# Mutations in a minibinder against CDP-paratose 2-epimerase

The target is bacterial CDP-paratose 2-epimerase.

Target sequence: MDSLTFYRAGGSHHLVALQRFPLPPPEVFPLFADASNLEPMTPGWLRFRIRTEMPIFMGAGTLIEYRLRLWGVPVRWKTLIAKWDPPRSFVDEQIRGPYAEWVHVHTFTEKDGGTLMEDHVRYRLPLGWAGRLAHPVVRDRLRRIFLHRRAVVADLLEPGGRQAGVSLGPEAR

Starting binder sequence: NLPDIDEEELEKLIEKYKDKILKKIKKKKPKGPVFVELFEVYNEDDDDYLVLYLKSKDKKFDIQFKLE

All structures and changes in binding described here are computed predictions, and none has been confirmed by measurement.

## The binder's strands and N-terminal loop

The first mutant carries Glu44Tyr. In the starting design, Glu44 lies at the end of the binder's first strand and forms a salt bridge with target Arg139. Predicted binding is reduced. The tyrosine rests against target Pro136, but the salt bridge is gone, and binder Val36 no longer packs against target Val166. The ring seems a poor exchange for the charge pair, and the starting design remains the running best.

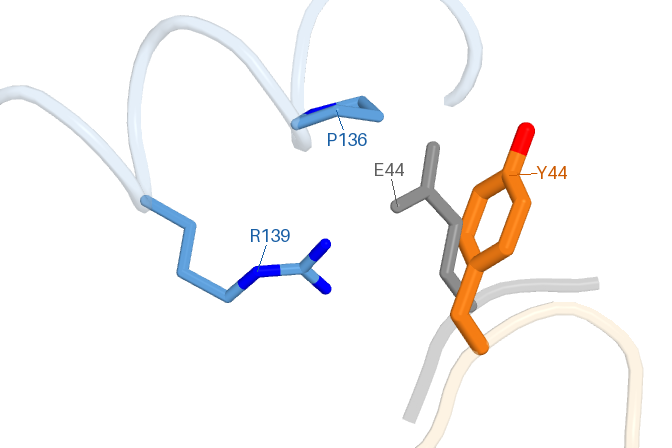
Glu44Tyr beside target Pro136 and Arg139, with the old side chain in gray, the new one in orange and target residues in blue. In every panel, a dashed line is a polar contact in that particular model; the discussion ignores those that don't recur across predictions.

Pro3Gly + Val41Thr changes a loop proline that lies against target Tyr7 and a first-strand valine whose backbone hydrogen-bonds to target Leu4 and Phe6. The mutant scores far below the running best and is dropped. It has no reliable modelled position on the target. Glycine may loosen the loop, or threonine's hydroxyl may be unwelcome where valine has a methyl group.

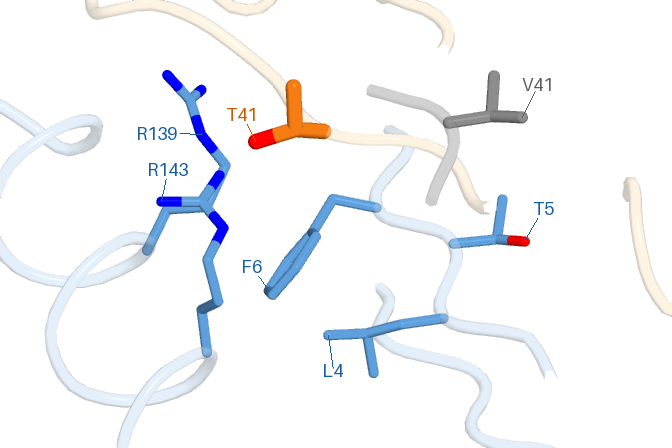
Val41Thr, overlaid on the earlier design's pose, with target Leu4, Thr5, Phe6, Arg139 and Arg143.

Asn1Gln + Val41Thr combines the same strand mutation with a change at the binder's first residue, which has no stable target contact. Again the predicted loss is large, and the binder cannot be placed with confidence. Suspicion falls on the shared Val41Thr, although it is not tested alone. Threonine suits strands and resembles valine in shape, so its polarity is the likelier problem.

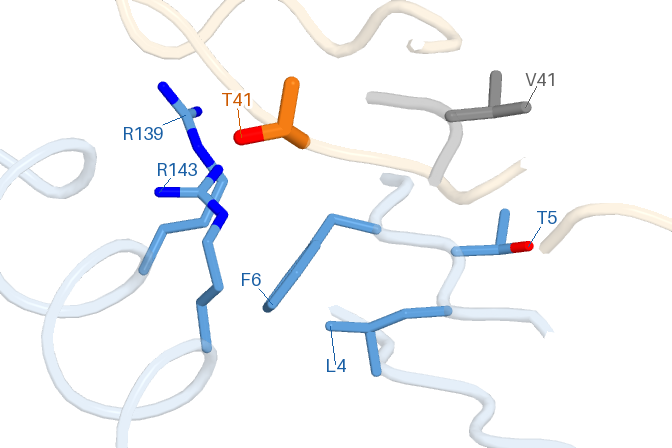
Val41Thr from this mutant, superimposed on the earlier pose near target Leu4, Thr5 and Phe6.

Glu37Gly + Tyr53Phe alters two binder strands. Glu37 only grazes target Met1, Asp2 and Arg150, while Tyr53, on the second strand, leans on target Leu147. Predicted binding is sharply reduced, and neither mutation is kept. No dependable complex emerges. Glycine could destabilize the strand that pairs with the target, but the missing tyrosine hydroxyl may also matter.

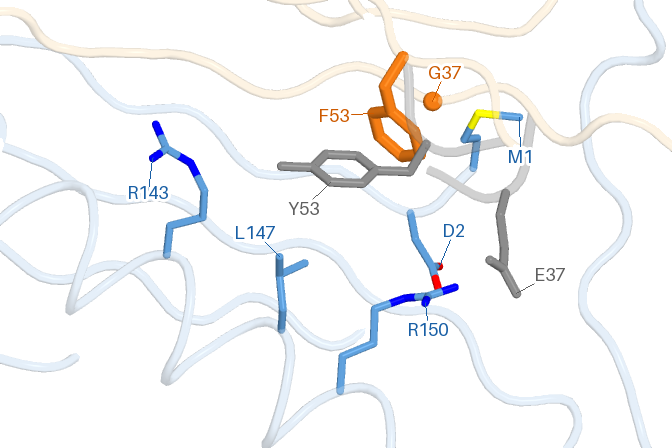
Glu37Gly + Tyr53Phe, laid onto the earlier pose, with target Met1, Asp2, Arg143, Leu147 and Arg150.

## The target's C-terminal tail and the binder's first strand

In Lys26Arg + Pro33Asp, the original lysine sits on the binder's first helix and just reaches target Arg173, while the loop proline has no steady partner. This mutant scores above the starting design and becomes the running best. Arg26 hydrogen-bonds to the backbone of target Glu171, and Asp33 forms a salt bridge with target Arg173, though binder Val36 loses its packing against target Val166. The new polar contacts plausibly secure the end of the target's tail, and either mutation could be responsible for the gain.

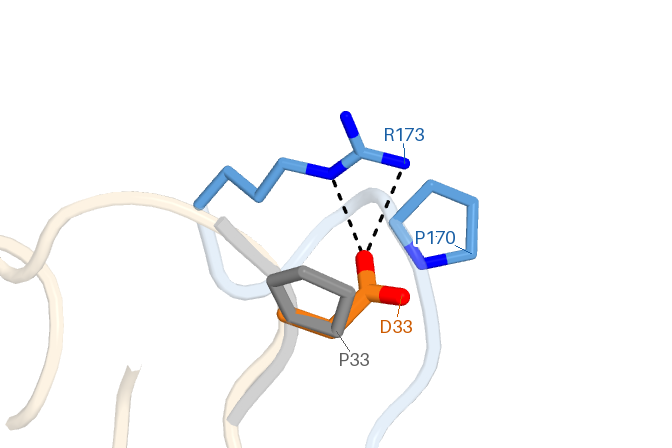
Pro33Asp with target Pro170 and Arg173.

Leu38Gln replaces a first-strand leucine that packs against target Asp2 and Arg150. The result is a large predicted loss. With glutamine, the model finds no convincing bound arrangement. Although both target neighbours are charged, the site appears to prefer a nonpolar side chain, perhaps because it lies against their hydrocarbon portions.

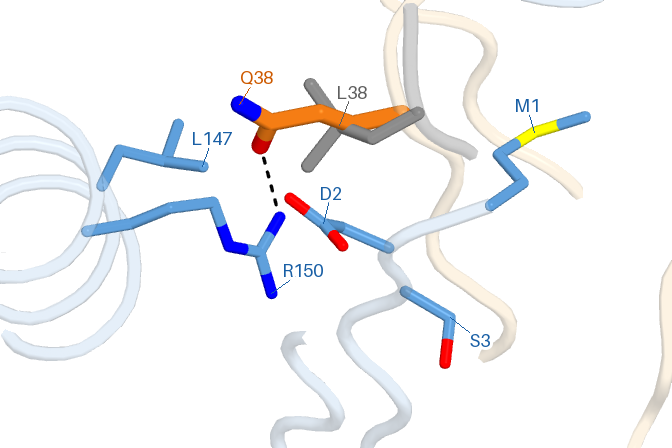
Leu38Gln among target Met1, Asp2, Ser3, Leu147 and Arg150.

Phe35Met + Leu54Pro removes a first-strand ring that covers target Ala164, Val166 and Ser167, along with a second-strand leucine in marginal contact with target Leu168. The pair is predicted to weaken binding greatly, and the binder's placement becomes uncertain. Proline lacks a backbone amide hydrogen and often disrupts sheets, making it a plausible cause, though loss of the ring cannot be excluded.

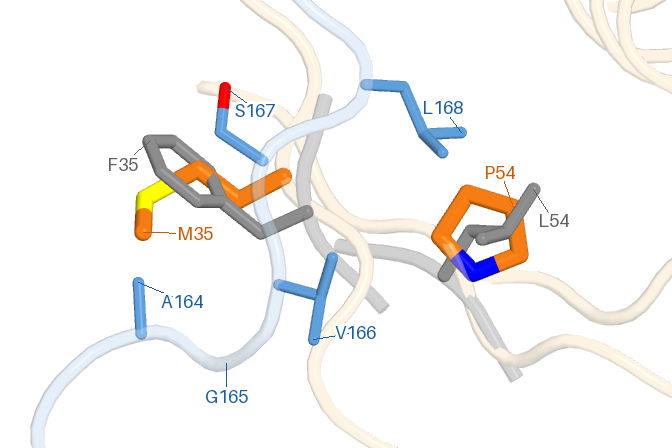
Phe35Met + Leu54Pro, overlaid on the earlier pose, along target Ala164 to Leu168.

Glu44Asp + Tyr53His shortens the acid paired with target Arg139 and puts a smaller, more polar ring at the position touching target Leu147. The mutant scores below the running best. Asp44 keeps the salt bridge, but His53 only brushes target Arg143 and Leu147. Elsewhere, binder Glu40 loses packing against target Leu4 and Phe6, while binder Glu11 and Leu38 gain contacts with target Val166 and Ser3, respectively. Poorer coverage of Leu147 may explain the loss, although the shorter acid could contribute.

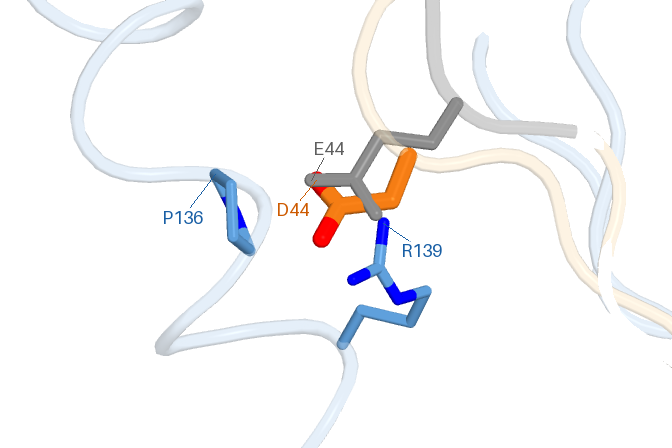
Glu44Asp near target Pro136 and Arg139.

Leu2Val + Phe35Tyr changes a loop leucine that skims target Thr5 and adds a hydroxyl to the ring over target Ala164, Val166 and Ser167. Predicted binding is essentially unchanged, so the running best stands. Val2 settles against target Thr5 and Tyr7, while Tyr35 retains Val166 and Ser167 but not Ala164. The mutations may each be neutral, or their effects may cancel.

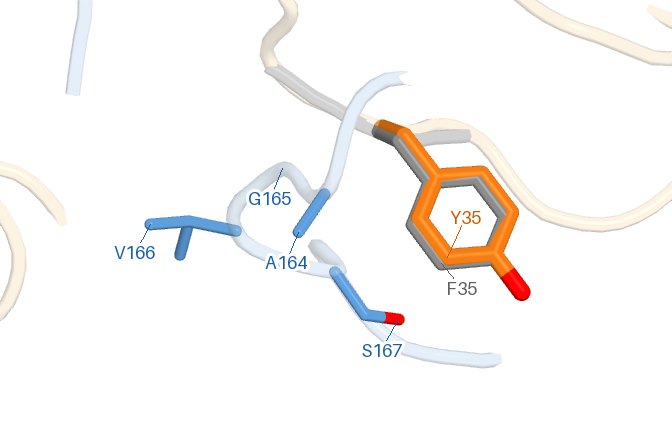
Phe35Tyr beside target Ala164, Gly165, Val166 and Ser167.

Glu44Lys reverses the charge of the binder residue that pairs with target Arg139. Predicted binding is greatly reduced. Lysine makes only a glancing contact with the arginine. Replacing attraction with repulsion would explain why this loss is larger than the one seen with neutral tyrosine.

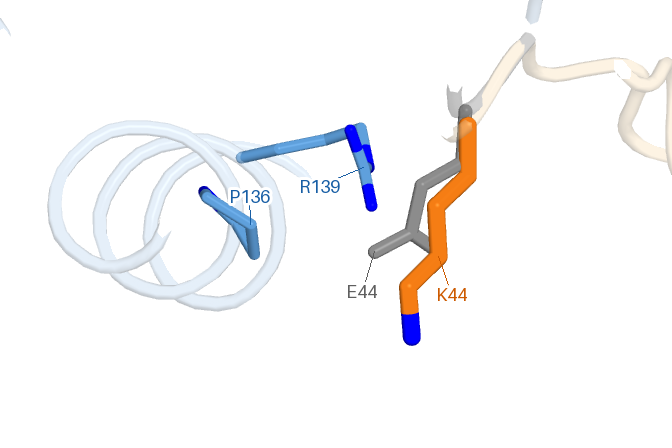
Glu44Lys with target Pro136 and Arg139.

Phe39Tyr modifies the middle of the binder's first strand, where the phenylalanine contacts target Met1 and Ser3 and shares backbone hydrogen bonds with target Asp2 and Leu4. This mutant scores far below the running best. Its bound position is too uncertain for new contacts to be assigned. Since only a hydroxyl is added, the ring probably occupies a snug site with no room or partner for a polar group.

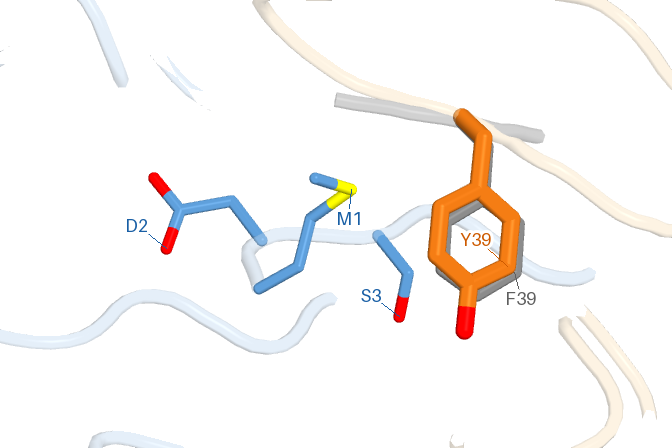
Phe39Tyr, superimposed on the earlier pose, with target Met1, Asp2 and Ser3.

## Around the target's N-terminal strand

Asp4Val replaces an acid in the binder's N-terminal loop that has no persistent target contact. Predicted binding is improved, and the mutation joins Arg26 and Asp33 in the running best. Val4 nestles against target Thr5 and Val16, suggesting that a small hydrophobic side chain makes use of surface the aspartate leaves uncovered. Binder Glu7 replaces Leu10 against target Met1, and binder Glu11 and Leu38 pick up target Val166 and Ser3, respectively. Binder Glu40 loses its packing against target Leu4 and Phe6.

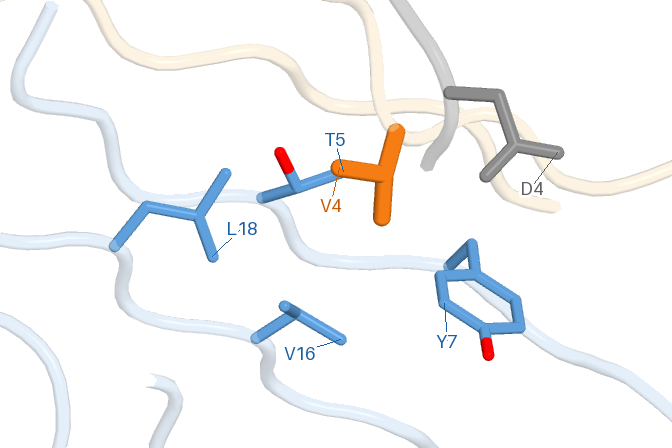
Asp4Val with target Thr5, Tyr7, Val16 and Leu18.

Pro3Gly + Leu38Met changes the proline against target Tyr7 and the leucine now touching target Asp2, Ser3 and Arg150. The pair is predicted to strengthen binding, and both mutations are carried forward. Met38 keeps the leucine's contacts and also reaches target Leu147. Gly3 has little contact with the target, but binder Asn1 gains a hydrogen bond to the backbone of target Arg8. Binder Leu10 and Glu40 regain target Met1 and Leu4, respectively, while some packing against target Val166 and Leu168 is lost.

Methionine's longer nonpolar reach, a more flexible loop, or both could account for the gain. The tolerance of Gly3 here also adds to the evidence against Val41Thr.

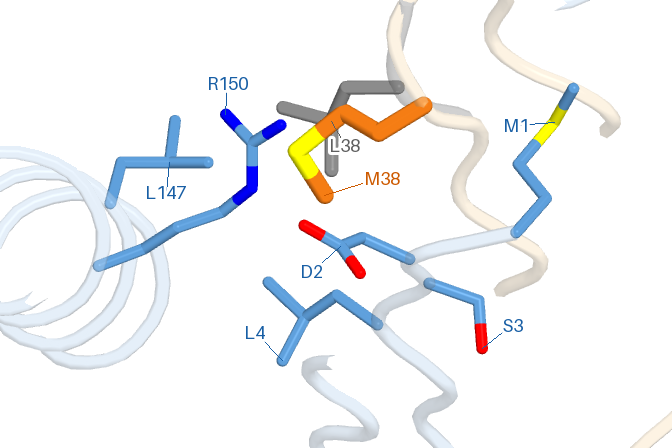
Leu38Met among target Asp2, Ser3, Leu4, Leu147 and Arg150.

Leu10Phe enlarges a residue of the binder's first helix that rests on target Met1. The mutant scores about level with the running best and is not kept. Phe10 contacts the same methionine, while binder Ile14 loses touch with target Leu168. The extra bulk appears to be tolerated without adding anything useful.

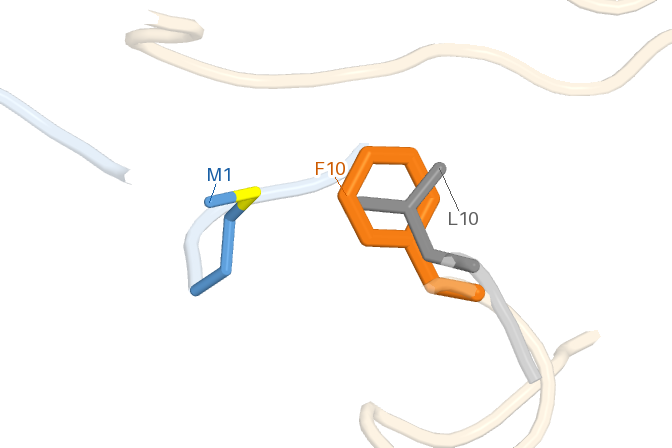
Leu10Phe next to target Met1.

Lys18Arg + Val41Gly changes a helix lysine that hardly reaches target Glu171 and the strand valine paired with target Leu4 and Phe6. A large predicted loss follows. Arg18 forms a salt bridge with Glu171, and Gly41 retains the backbone hydrogen bonds, but binder Val4 loses target Thr5 and binder Asp33 loses its salt bridge with target Arg173. Together with the threonine mutants, this suggests that position 41 needs a nonpolar side chain as well as backbone pairing, though no mutant isolates it.

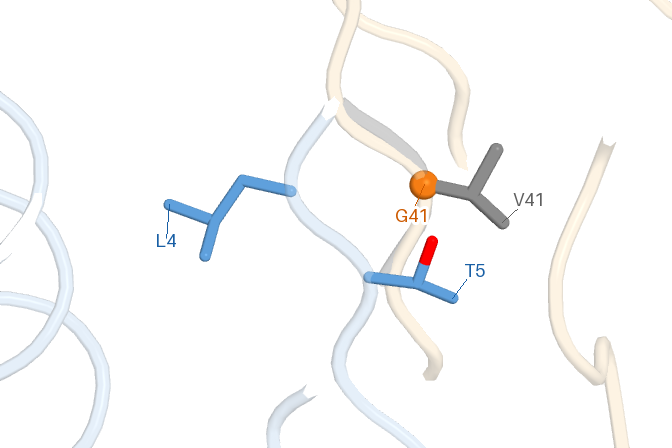
Val41Gly beside target Leu4 and Thr5.

Asn1Asp + Met38Tyr alters the residue bonded to the backbone of target Arg8 and the methionine lying against target Asp2, Ser3, Leu147 and Arg150. The mutant scores far below the running best. Asp1 preserves the hydrogen bond, and Tyr38 keeps all of those partners except Ser3, so the contacts do little to explain so large a loss. A rigid ring may fit poorly at position 38, or the new charge at position 1 may be unfavorable.

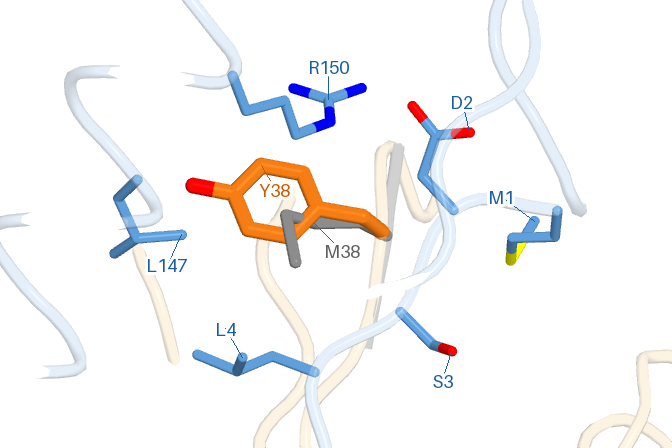
Met38Tyr with target Asp2, Ser3, Leu4, Leu147 and Arg150.

## The interface as a whole

The best design overall carries Pro3Gly + Asp4Val + Lys26Arg + Pro33Asp + Leu38Met. It scores far above the starting design, and its interface is modelled with confidence.

Final binder sequence: NLGVIDEEELEKLIEKYKDKILKKIRKKKPKGDVFVEMFEVYNEDDDDYLVLYLKSKDKKFDIQFKLE

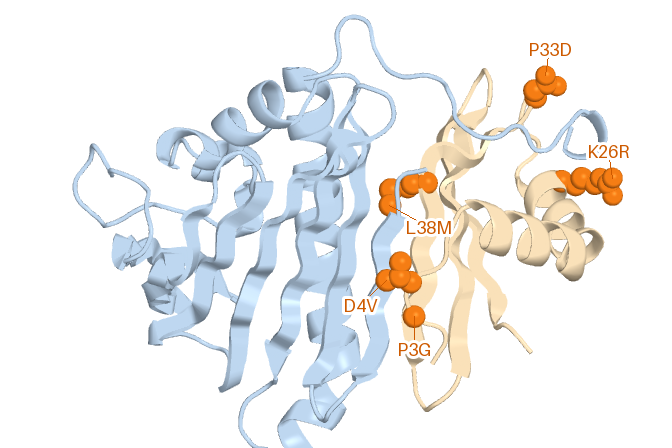
The final complex, with the target in pale blue, the binder in pale orange and side chains that differ from the start as orange spheres.

The predictions favor a binder whose first strand and adjoining loop pair with both ends of the target chain. Binder Val34 and Val36 make backbone hydrogen bonds to target Leu168 and Val166, while binder Phe39, Val41 and Asn43 pair along target Asp2, Leu4 and Phe6. The preferred side chains on this strand are a flexible nonpolar one such as methionine at 38, phenylalanine at 39, probably valine at 41, and an acid at 44 facing target Arg139. Binder Glu40 pairs with target Arg143, and binder Tyr53 covers target Leu147.

Around this core, the predictions favor a small hydrophobic residue at binder position 4 against target Thr5 and Val16, and the combination of binder Arg26 and Asp33 at target Glu171 and Arg173. Binder positions 2, 10 and 35 appear to tolerate conservative changes.

The predictions argue against glutamine at 38, an added hydroxyl at 39, and removal or reversal of the charge at 44. Less certainly, because the evidence comes from paired mutations, they also disfavor tyrosine at 38, threonine at 41, histidine at 53, and glycine or proline within the binder's strands.